Student: The target is the putative DNA-binding transcriptional regulator AlpA: MQNQHDSLLRLPEVLALIPVSRATWYAGMKEGRYPAPVSLGPRCVAWRASEIQQIVSRGASDTSCAN

The starting antibody Fv, numbered sequentially along each chain, is: VH: QVQLVQSGAEVKKPGASVKVSCKASGYTFTKHSIHWVRQAPGQGLEWMGRINPDRGTTKYAPRLQDRVTMTRDTSTSTVYMELSSLRSEDTAVYYCARLIVDEEDDTAYWGQGTTVTVSS VL: DVVMTQSPLSLPVTLGQPASISCKSSQSLDQGPGYTDLNWFQQRPGQSPRRLIYEASNRASGVPDRFSGSGSGTDFTLKISRVEAEDVGVYYCMQWNIYLITFGQGTRLEIK

The two are predicted to dock like this:
């Protein structure tokens, strides 16, 4: 079985998976709770799907307020 | 209400280290990062770095990253900033601050400041 | 590092008159998906700084409406529509590009 290839998500796709406000997402990145983006070029950033999925999995199994 | 209370003034010789404490109260300590900002006499504000107390993760200003260490103690709701290899240029007032804006609170909270004097 | 440059550095103003402070960044603060984290702080003599404006144009809680912020990209402005004696102090812009914070050098506002 081949390894899965990682993909990149733009902010709307991230927020569809992690339903927080844009303001909350940016605060979380500044706080170090959410991953920093990958640069795709000037004014163009994305997040690795694997890092976003780790957040989804942690939230599904973790009831602590780690935000 | 949110308070940040800092340790007292320090006088140090060049080459020594200083460790300043900042005790937080009035909110859930692990919920927000604490920043350190310094101000040399008659000068502007310089950001030194921040610590997120939840996991102890840090980010430091590039100019200081080789000399600054930030830690926290969640049992006492206290963060610490240690600056090593002190120089006369490190003479300043050192502030801790909670700077993040979130949906519920846009207030910046600052400690009272700690004067650190570096002199031979 | 993003360098923040304020002008003027010294701003004498007559009571009741408007004041305007410029802050320019060495690179656009519109990094990421349209997010601009540009703040203005006021430091009165002998006091810790106080936030006036966040996200370029939003007035922080408890800040009088005579203060306003504007701008985007690299150019930002703080305006005081009518200066009062309590407004004496140093004003700083501050950028926060997710990872790093940098301050402008400060603008000293004085009553002449």
């Amino acid at each position: 079985m081949q390894n899965q290839h990682d993909s990149l998500l733009r902010l709307p796709e991230v927020l569809a998976l992690i339903p927080v406000s844009r303001a909350t997402w940016y605060a979380g990145m500044k706080e170090g709770r959410y991953p920093a983006p990958v640069s795709l070029g000037p004014r163009c950033v994305a997040w690795r799907a694997s890092e976003i999925q780790q957040i989804v999995s942690r939230g599904a199994s973790d009831t602590s307020c780690a935000n | 209400q949110v308070q940040l209370v800092q340790s007292g003034a320090e006088v140090k010789k060049p080459g020594a280290s200083v460790k300043v404490s900042c005790k937080a109260s009035g909110y859930t300590f692990t919920k927000h990062s604490i920043h350190w900002v310094r101000q040399a006499p008659g000068q502007g504000l310089e950001w030194m770095g921040r610590i997120n107390p939840d996991r102890g993760t840090t980010k430091y200003a590039p100019r200081l990253q080789d000399r600054v260490t930030m830690t926290r103690d969640t049992s006492t709701s206290t963060v610490y900033m240690e600056l090593s290899s002190l120089r006369s240029e490190d003479t300043a007032v050192y502030y801790c601050a909670r700077l993040i804006v979130d949906e519920e609170d846009d207030t910046a909270y600052w400690g009272q400041g700690t004067t650190v004097t570096v002199s031979s | 590092d993003v360098v923040m440059t304020q002008s003027p550095l010294s701003l004498p103003v007559t009571l009741g008159q408007p004041a305007s402070i410029s802050c320019k960044s060495s690179q656009s603060l519109d990094q990421g998906p349209g997010y601009t984290d540009l703040n203005w702080f006021q430091q009165r003599p002998g006091q810790s700084p106080r936030r006036l404006i966040y996200e370029a144009s939003n007035r922080a809680s408890g800040v009088p409406d005579r203060f306003s912020g504007s701008g985007s990209g690299t150019d930002f402005t703080l305006k005081i529509s009518r200066v009062e004696a309590e407004d004496v102090g140093v004003y700083y812009c501050m950028q926060w590009n997710i990872y790093l914070i940098t301050f402008g050098q400060g603008t000293r506002l004085e009553i002449k």

All structures and binding outcomes here are computed, not measured.

The first round changes VH arginine 50 to tyrosine, VL aspartate 30 to asparagine and VL tyrosine 99 to leucine. Arg50 grazes target Lys30 and Glu31, Asp30 grazes target Arg43, and Tyr99 rests on target Ala36. Does the variant gain or lose predicted affinity?

Tutor: It loses predicted affinity, so the start remains our baseline, the best design so far. No reliable pose emerges to show which replacement is responsible.

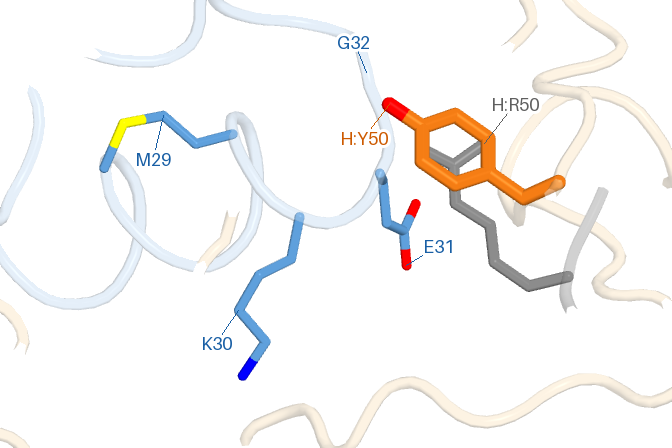
VH arginine 50 to tyrosine, with the old side chain gray, the new one orange and target Met29 through Gly32 blue. Throughout, dashed lines are the polar contacts of just the one model drawn; some don't hold up in repeat predictions, and the text doesn't count them.

Student: VH valine 101 to phenylalanine alters a residue that just brushes target Ala27. Is this predicted to be a poorer binder?

Tutor: Yes, a poorer one. The ring may be too bulky, but its placement is too uncertain to tell.

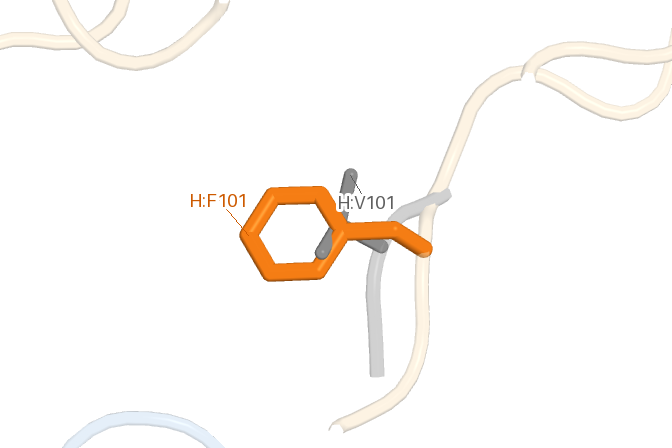
VH valine 101 to phenylalanine, with no target residue near enough to draw.

Student: Take VH glutamate 103 to leucine, VL tyrosine 35 to proline and VL tryptophan 96 to arginine. Glu103 hydrogen-bonds to target Ser21. Tyr35 lies against target Tyr26 and hydrogen-bonds to target Lys30, which Trp96 also contacts. Is this a downgrade?

Tutor: Yes, a predicted downgrade, without a dependable structure. Removing hydrogen-bonding groups could hurt, as could a positive charge beside the lysine.

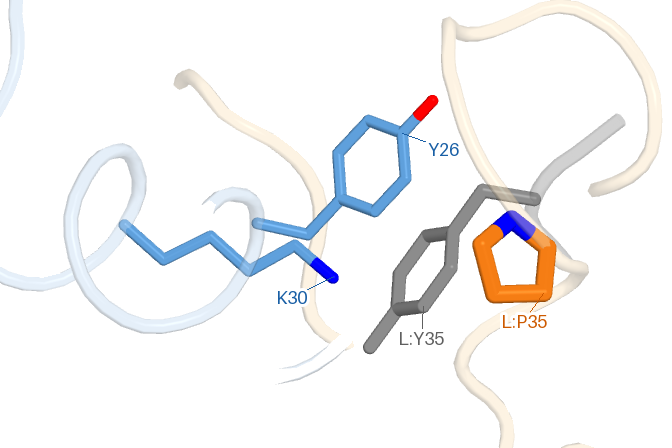
VL tyrosine 35 to proline, with target Tyr26 and Lys30.

Student: How does VL tryptophan 96 to tyrosine fare, changing only that ring against target Lys30?

Tutor: It is predicted to fare worse. Tyrosine keeps the packing and adds a hydrogen bond to the lysine's backbone, so the contacts don't explain the drop.

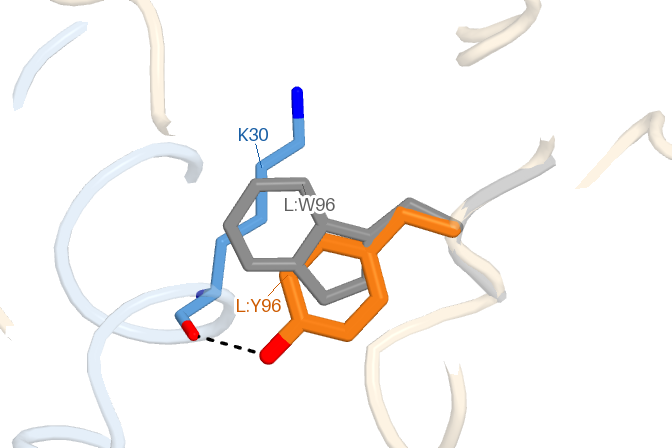
VL tryptophan 96 to tyrosine at target Lys30, with the old binder laid onto the new pose.

Student: VH Ile100 nestles against target Ala27, Lys30 and Glu31. How would you classify the effect of isoleucine 100 to arginine on binding?

Tutor: Greatly decreased, in the prediction. No pose is trustworthy, but a long, positive side chain may be unwelcome so near target Lys30.

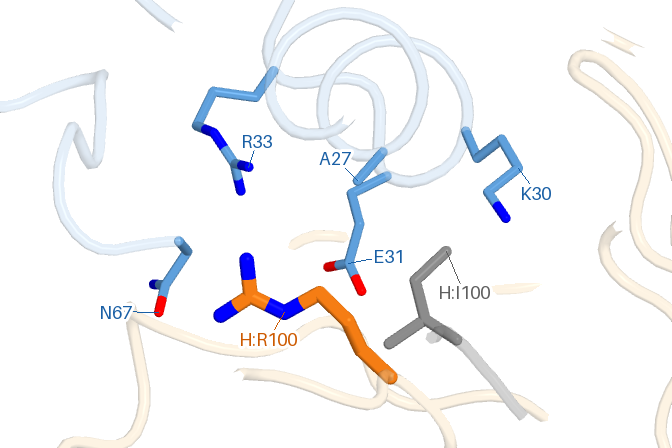
VH isoleucine 100 to arginine, with target Ala27, Lys30, Glu31 and Arg33.

Student: VH His32 lightly touches target Glu31, while VH Glu103 hydrogen-bonds to target Ser21. Which way do histidine 32 to glutamate and glutamate 103 to glutamine together push binding?

Tutor: Predicted binding goes down, and the geometry is unresolved. The new acid might repel target Glu31, though either replacement could be responsible.

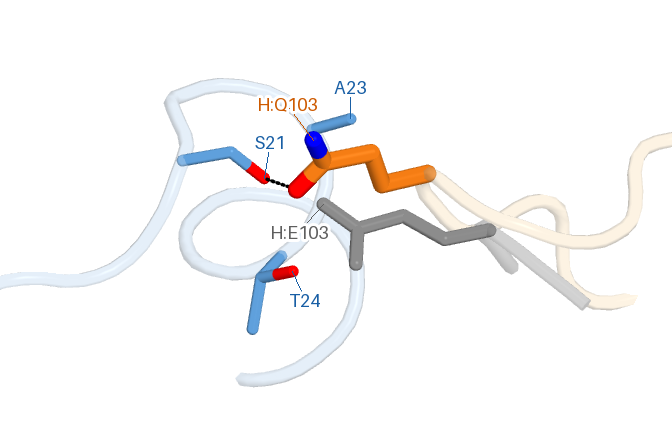
VH glutamate 103 to glutamine, with target Ser21, Ala23 and Thr24.

Student: VH Ser33 holds target Glu31 through backbone and side-chain hydrogen bonds. Does serine 33 to lysine gain or lose affinity?

Tutor: It loses computed affinity and has no convincing pose. Although lysine complements glutamate's charge, this position probably needs something small.

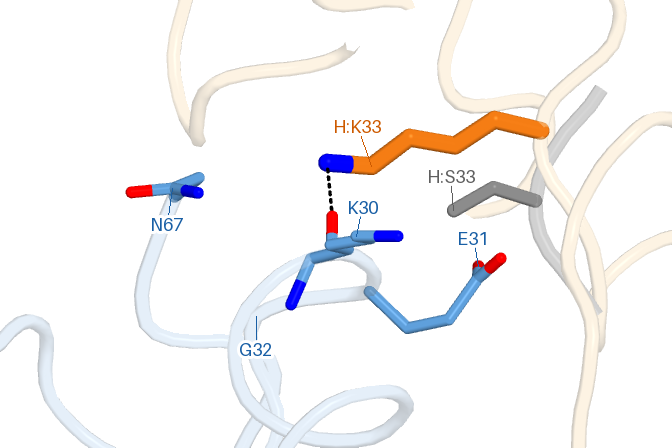
VH serine 33 to lysine, with target Lys30, Glu31 and Gly32.

Student: VH serine 33 to glutamate with VL tryptophan 96 to glutamine changes partners of target Glu31 and Lys30, respectively. Is that a poorer binder?

Tutor: Yes, it is predicted to be far poorer. With no reliable structure, I can only infer that disturbing both neighboring contacts is costly, perhaps with repulsion between the glutamates.

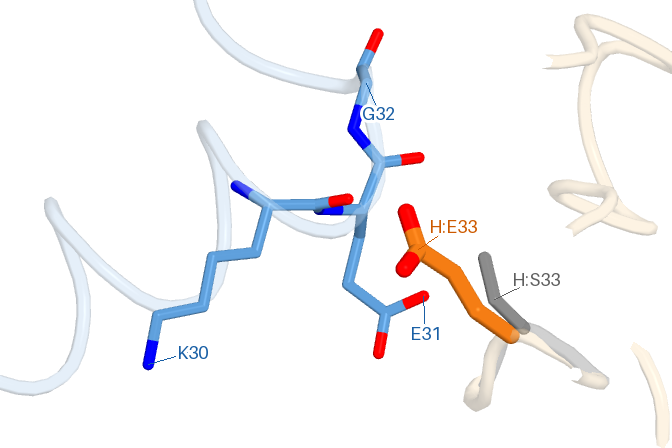
VH serine 33 to glutamate near target Lys30, Glu31 and Gly32, with the variant laid onto the earlier pose.

Student: In VL, consider proline 33 to tryptophan, tryptophan 96 to glutamine and isoleucine 98 to aspartate. Pro33 makes a backbone hydrogen bond with target Arg22, while Trp96 and Ile98 lean on target Lys30 and Met29. Should this count as a downgrade?

Tutor: Yes, a computed downgrade, with the new contacts uncertain. Putting a charge against the nonpolar methionine is one possible cause among the three.

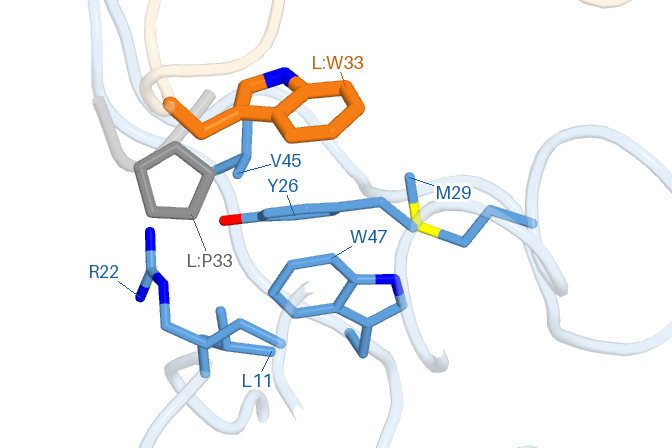
VL proline 33 to tryptophan, with target residues including Arg22, Tyr26 and Met29.

Student: VL tryptophan 96 to aspartate exchanges the ring against target Lys30 for a short acid. How does it fare?

Tutor: It fares better in the prediction and becomes the baseline. Asp96 still packs against Lys30 and adds a salt bridge and a backbone hydrogen bond to it. Elsewhere, VL Gln31 gains contact with target Tyr26, while VH Ser33 and VL Tyr35 each lose a hydrogen bond. Pairing the lysine's charge likely outweighs those losses.

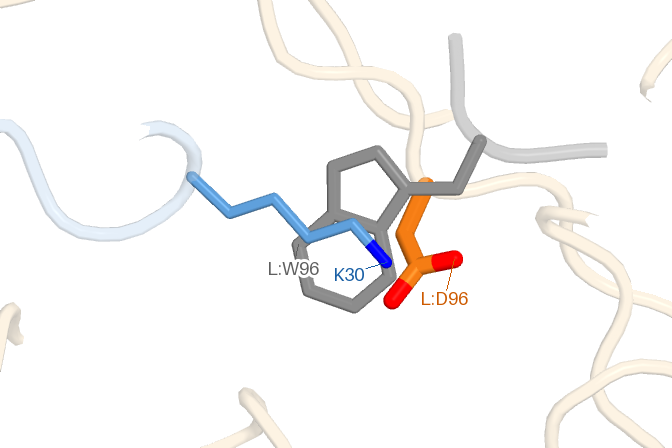
VL tryptophan 96 to aspartate, with target Lys30.

Student: VH Val101 skims target Ala27, and VL Asp37 forms a salt bridge with target Lys30. Is binding increased, decreased or unchanged by valine 101 to tyrosine plus aspartate 37 to proline?

Tutor: Modelled binding is decreased. Both new residues make only glancing contact, and VH Ser33 loses its backbone hydrogen bond to target Glu31. The missing salt bridge is a plausible cause, though this round doesn't isolate it.

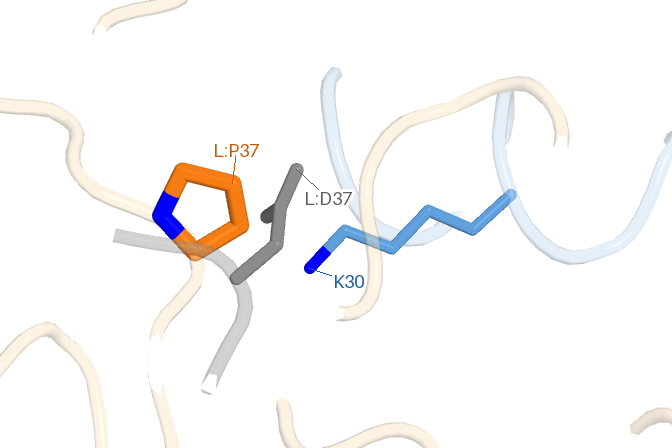
VL aspartate 37 to proline, with target Lys30.

Student: In which direction does VL aspartate 96 to arginine push binding, given the aspartate's salt bridge to target Lys30?

Tutor: Sharply downward, by prediction. No credible pose remains, presumably because attraction to the lysine turns into repulsion.

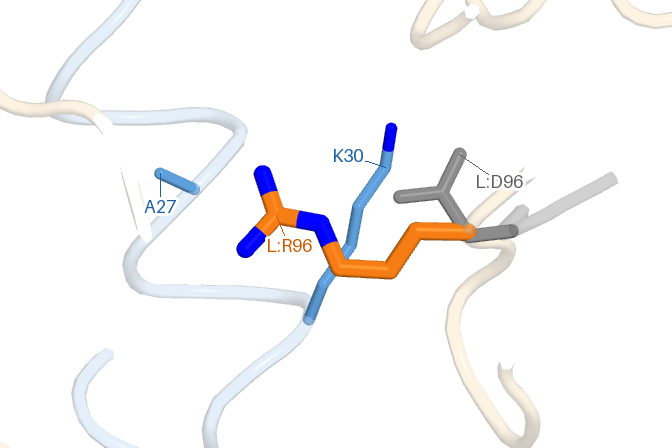
VL aspartate 96 to arginine, with target Ala27 and Lys30.

Student: VH isoleucine 100 to tryptophan enlarges the residue against target Ala27, Lys30 and Glu31. Is affinity gained or lost?

Tutor: Neither; expected affinity is about unchanged, and isoleucine stays. Tryptophan covers target Thr24, Ala27, Gly28 and Glu31, with a backbone hydrogen bond to the last. However, it gives up packing against Lys30, and VH Glu103 loses a hydrogen bond to target Thr24. The gains and losses seem to cancel.

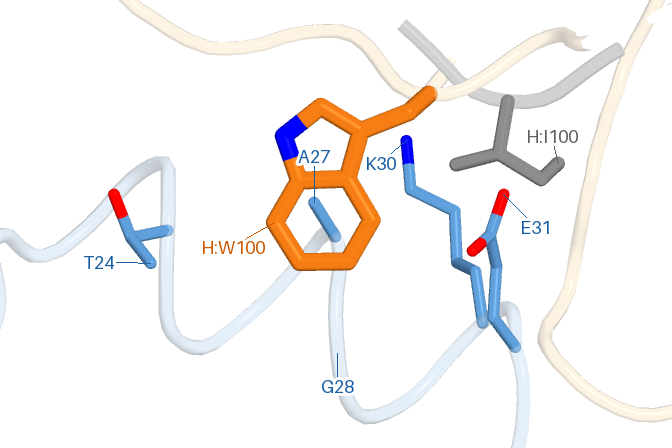
VH isoleucine 100 to tryptophan, with target Thr24, Ala27, Gly28, Lys30 and Glu31.

Student: VL aspartate 37 to serine changes one salt-bridge partner of target Lys30 and nothing else. Is it a poorer binder than the baseline?

Tutor: Yes, a poorer predicted binder. Serine scarcely reaches the lysine, and although VL Tyr35 regains its hydrogen bond there, that apparently cannot substitute for the charge pair.

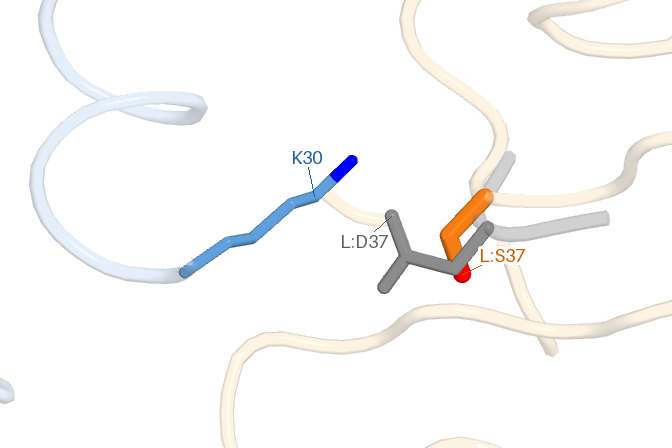
VL aspartate 37 to serine, with target Lys30.

Student: Now take VH histidine 32 to leucine, VH asparagine 52 to arginine and VL proline 33 to glutamate. In the baseline, His32 hydrogen-bonds to target Glu31, Asn52 bonds to that residue's backbone, and Pro33 rests against target Arg22. Is this a downgrade?

Tutor: Yes, a modelled downgrade. VL Glu33 gains a salt bridge to target Arg10, but VH Leu32 loses the histidine's hydrogen bond. VH Arg52 bonds to the backbone of target Gly32 while sitting close to target Arg33. The lost bonding and neighboring positive charges may outweigh the gains.

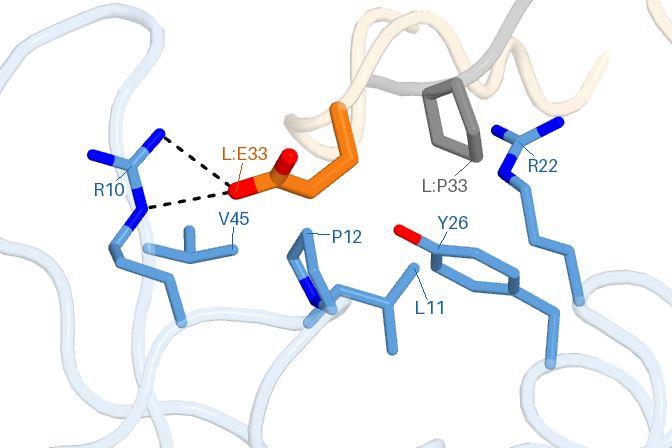
VL proline 33 to glutamate, with target residues including Arg10, Leu11 and Arg22.

Student: VL aspartate 96 to asparagine puts a similarly sized amide in place of the acid paired with target Lys30. How does that fare?

Tutor: It is expected to fare worse. Asparagine keeps the packing but loses the salt bridge and backbone hydrogen bond. This suggests that aspartate's advantage comes from its charge more than its size.

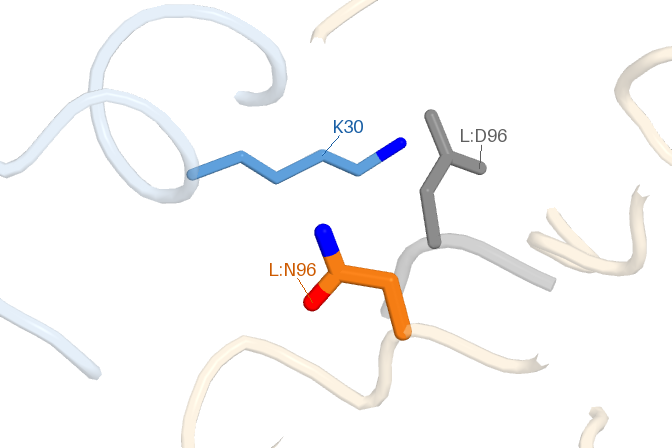
VL aspartate 96 to asparagine, with target Lys30.

Student: VH Asn52 hydrogen-bonds to the backbone of target Glu31. VL Tyr35 lies across target Arg22, Ala23 and Tyr26, bonding to the alanine's backbone. Classify the effect of asparagine 52 to leucine with tyrosine 35 to methionine.

Tutor: Predicted binding is increased, and both join the baseline. VH Leu52 settles against target Arg33, and VL Met35 keeps contact with target Tyr26. VH Ser33 also recovers its side-chain hydrogen bond to target Glu31. Leucine may suit arginine's nonpolar stem, and flexible methionine the aromatic ring, but neither can be credited alone.

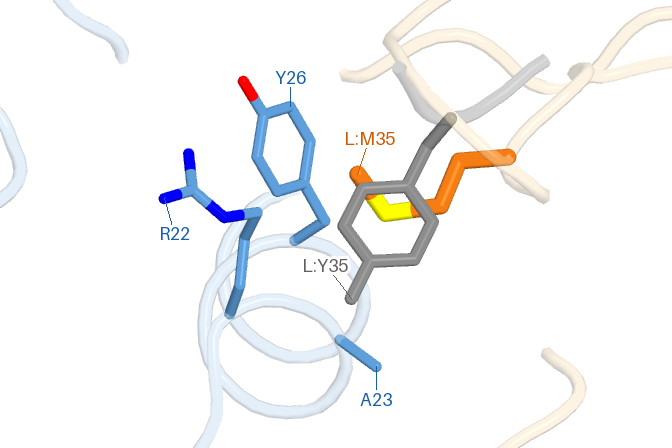
VL tyrosine 35 to methionine, with target Arg22, Ala23 and Tyr26.

Student: Consider VH arginine 55 to tyrosine, VH threonine 57 to asparagine and VL leucine 100 to serine. Arg55 presses against the likewise positive target Arg58, Thr57 grazes target Gly32, and Leu100 has no consistent target contact. Which way does binding move?

Tutor: Upward in the prediction, so all three are kept. VH Tyr55 only brushes target Arg58, VH Asn57 hydrogen-bonds to the backbone of target Gly32, and VL Ser100 makes no lasting contact. Reduced repulsion and the added bond are plausible reasons, though their shares are unknown.

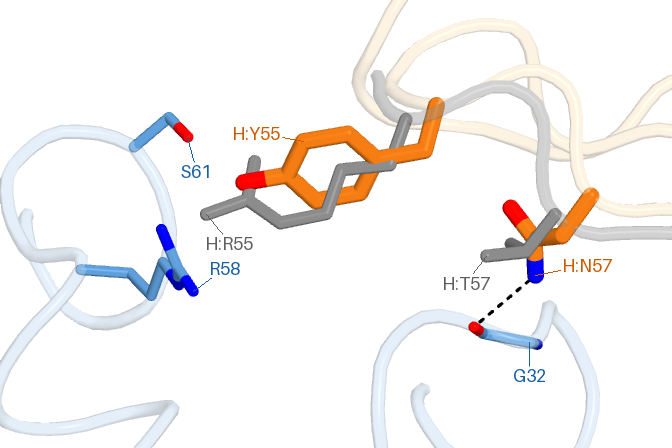
VH arginine 55 to tyrosine and threonine 57 to asparagine, with target Gly32, Arg58 and Ser61.

Student: Which design ranks best overall?

Tutor: The one carrying VH Leu52, Tyr55 and Asn57 with VL Met35, Asp96 and Ser100. Its predicted binding is far better than the start's, with moderate confidence in the modelled interface. Its sequence is: VH: QVQLVQSGAEVKKPGASVKVSCKASGYTFTKHSIHWVRQAPGQGLEWMGRILPDYGNTKYAPRLQDRVTMTRDTSTSTVYMELSSLRSEDTAVYYCARLIVDEEDDTAYWGQGTTVTVSS VL: DVVMTQSPLSLPVTLGQPASISCKSSQSLDQGPGMTDLNWFQQRPGQSPRRLIYEASNRASGVPDRFSGSGSGTDFTLKISRVEAEDVGVYYCMQDNIYSITFGQGTRLEIK

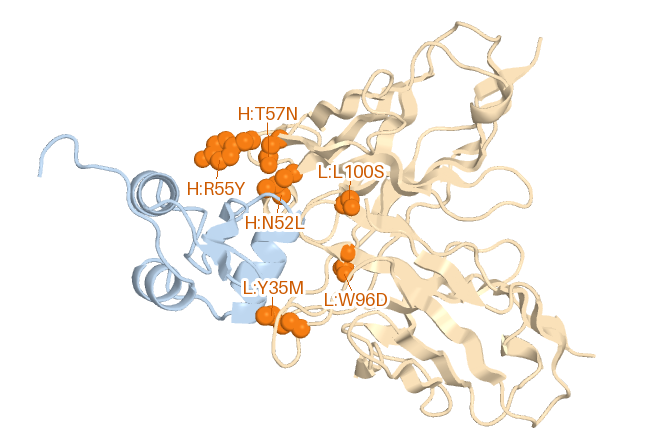
The whole final complex, with the target pale blue, the binder pale orange and side chains that differ from the start as orange spheres.

Student: What does AlpA want from a binder?

Tutor: The predictions favor an interface centered on its helix residues Lys30 and Glu31. The clearest preference is for aspartates at both VL 37 and VL 96, each pairing with the lysine. Target Glu31 is held by hydrogen bonds from VH His32 and the small VH Ser33. VH 100 suits a hydrophobic side chain against this helix, with isoleucine and tryptophan about equal.

Around that center, VH Glu103 hydrogen-bonds to target Ser21 and Thr24, and VL Ile98 covers target Met29, Ala36 and Pro37. Grouped replacements give less direct support for nonpolar packing at VH 52 and VL 35, a neutral residue at VH 55 and a hydrogen-bonding one at VH 57.

The predictions disfavor removing either acid beside the lysine, or placing positive charge at VL 96, VH 100 or VH 33. More tentatively, they argue against aromatic rings at VH 101 and arginines facing target Arg33 or Arg58.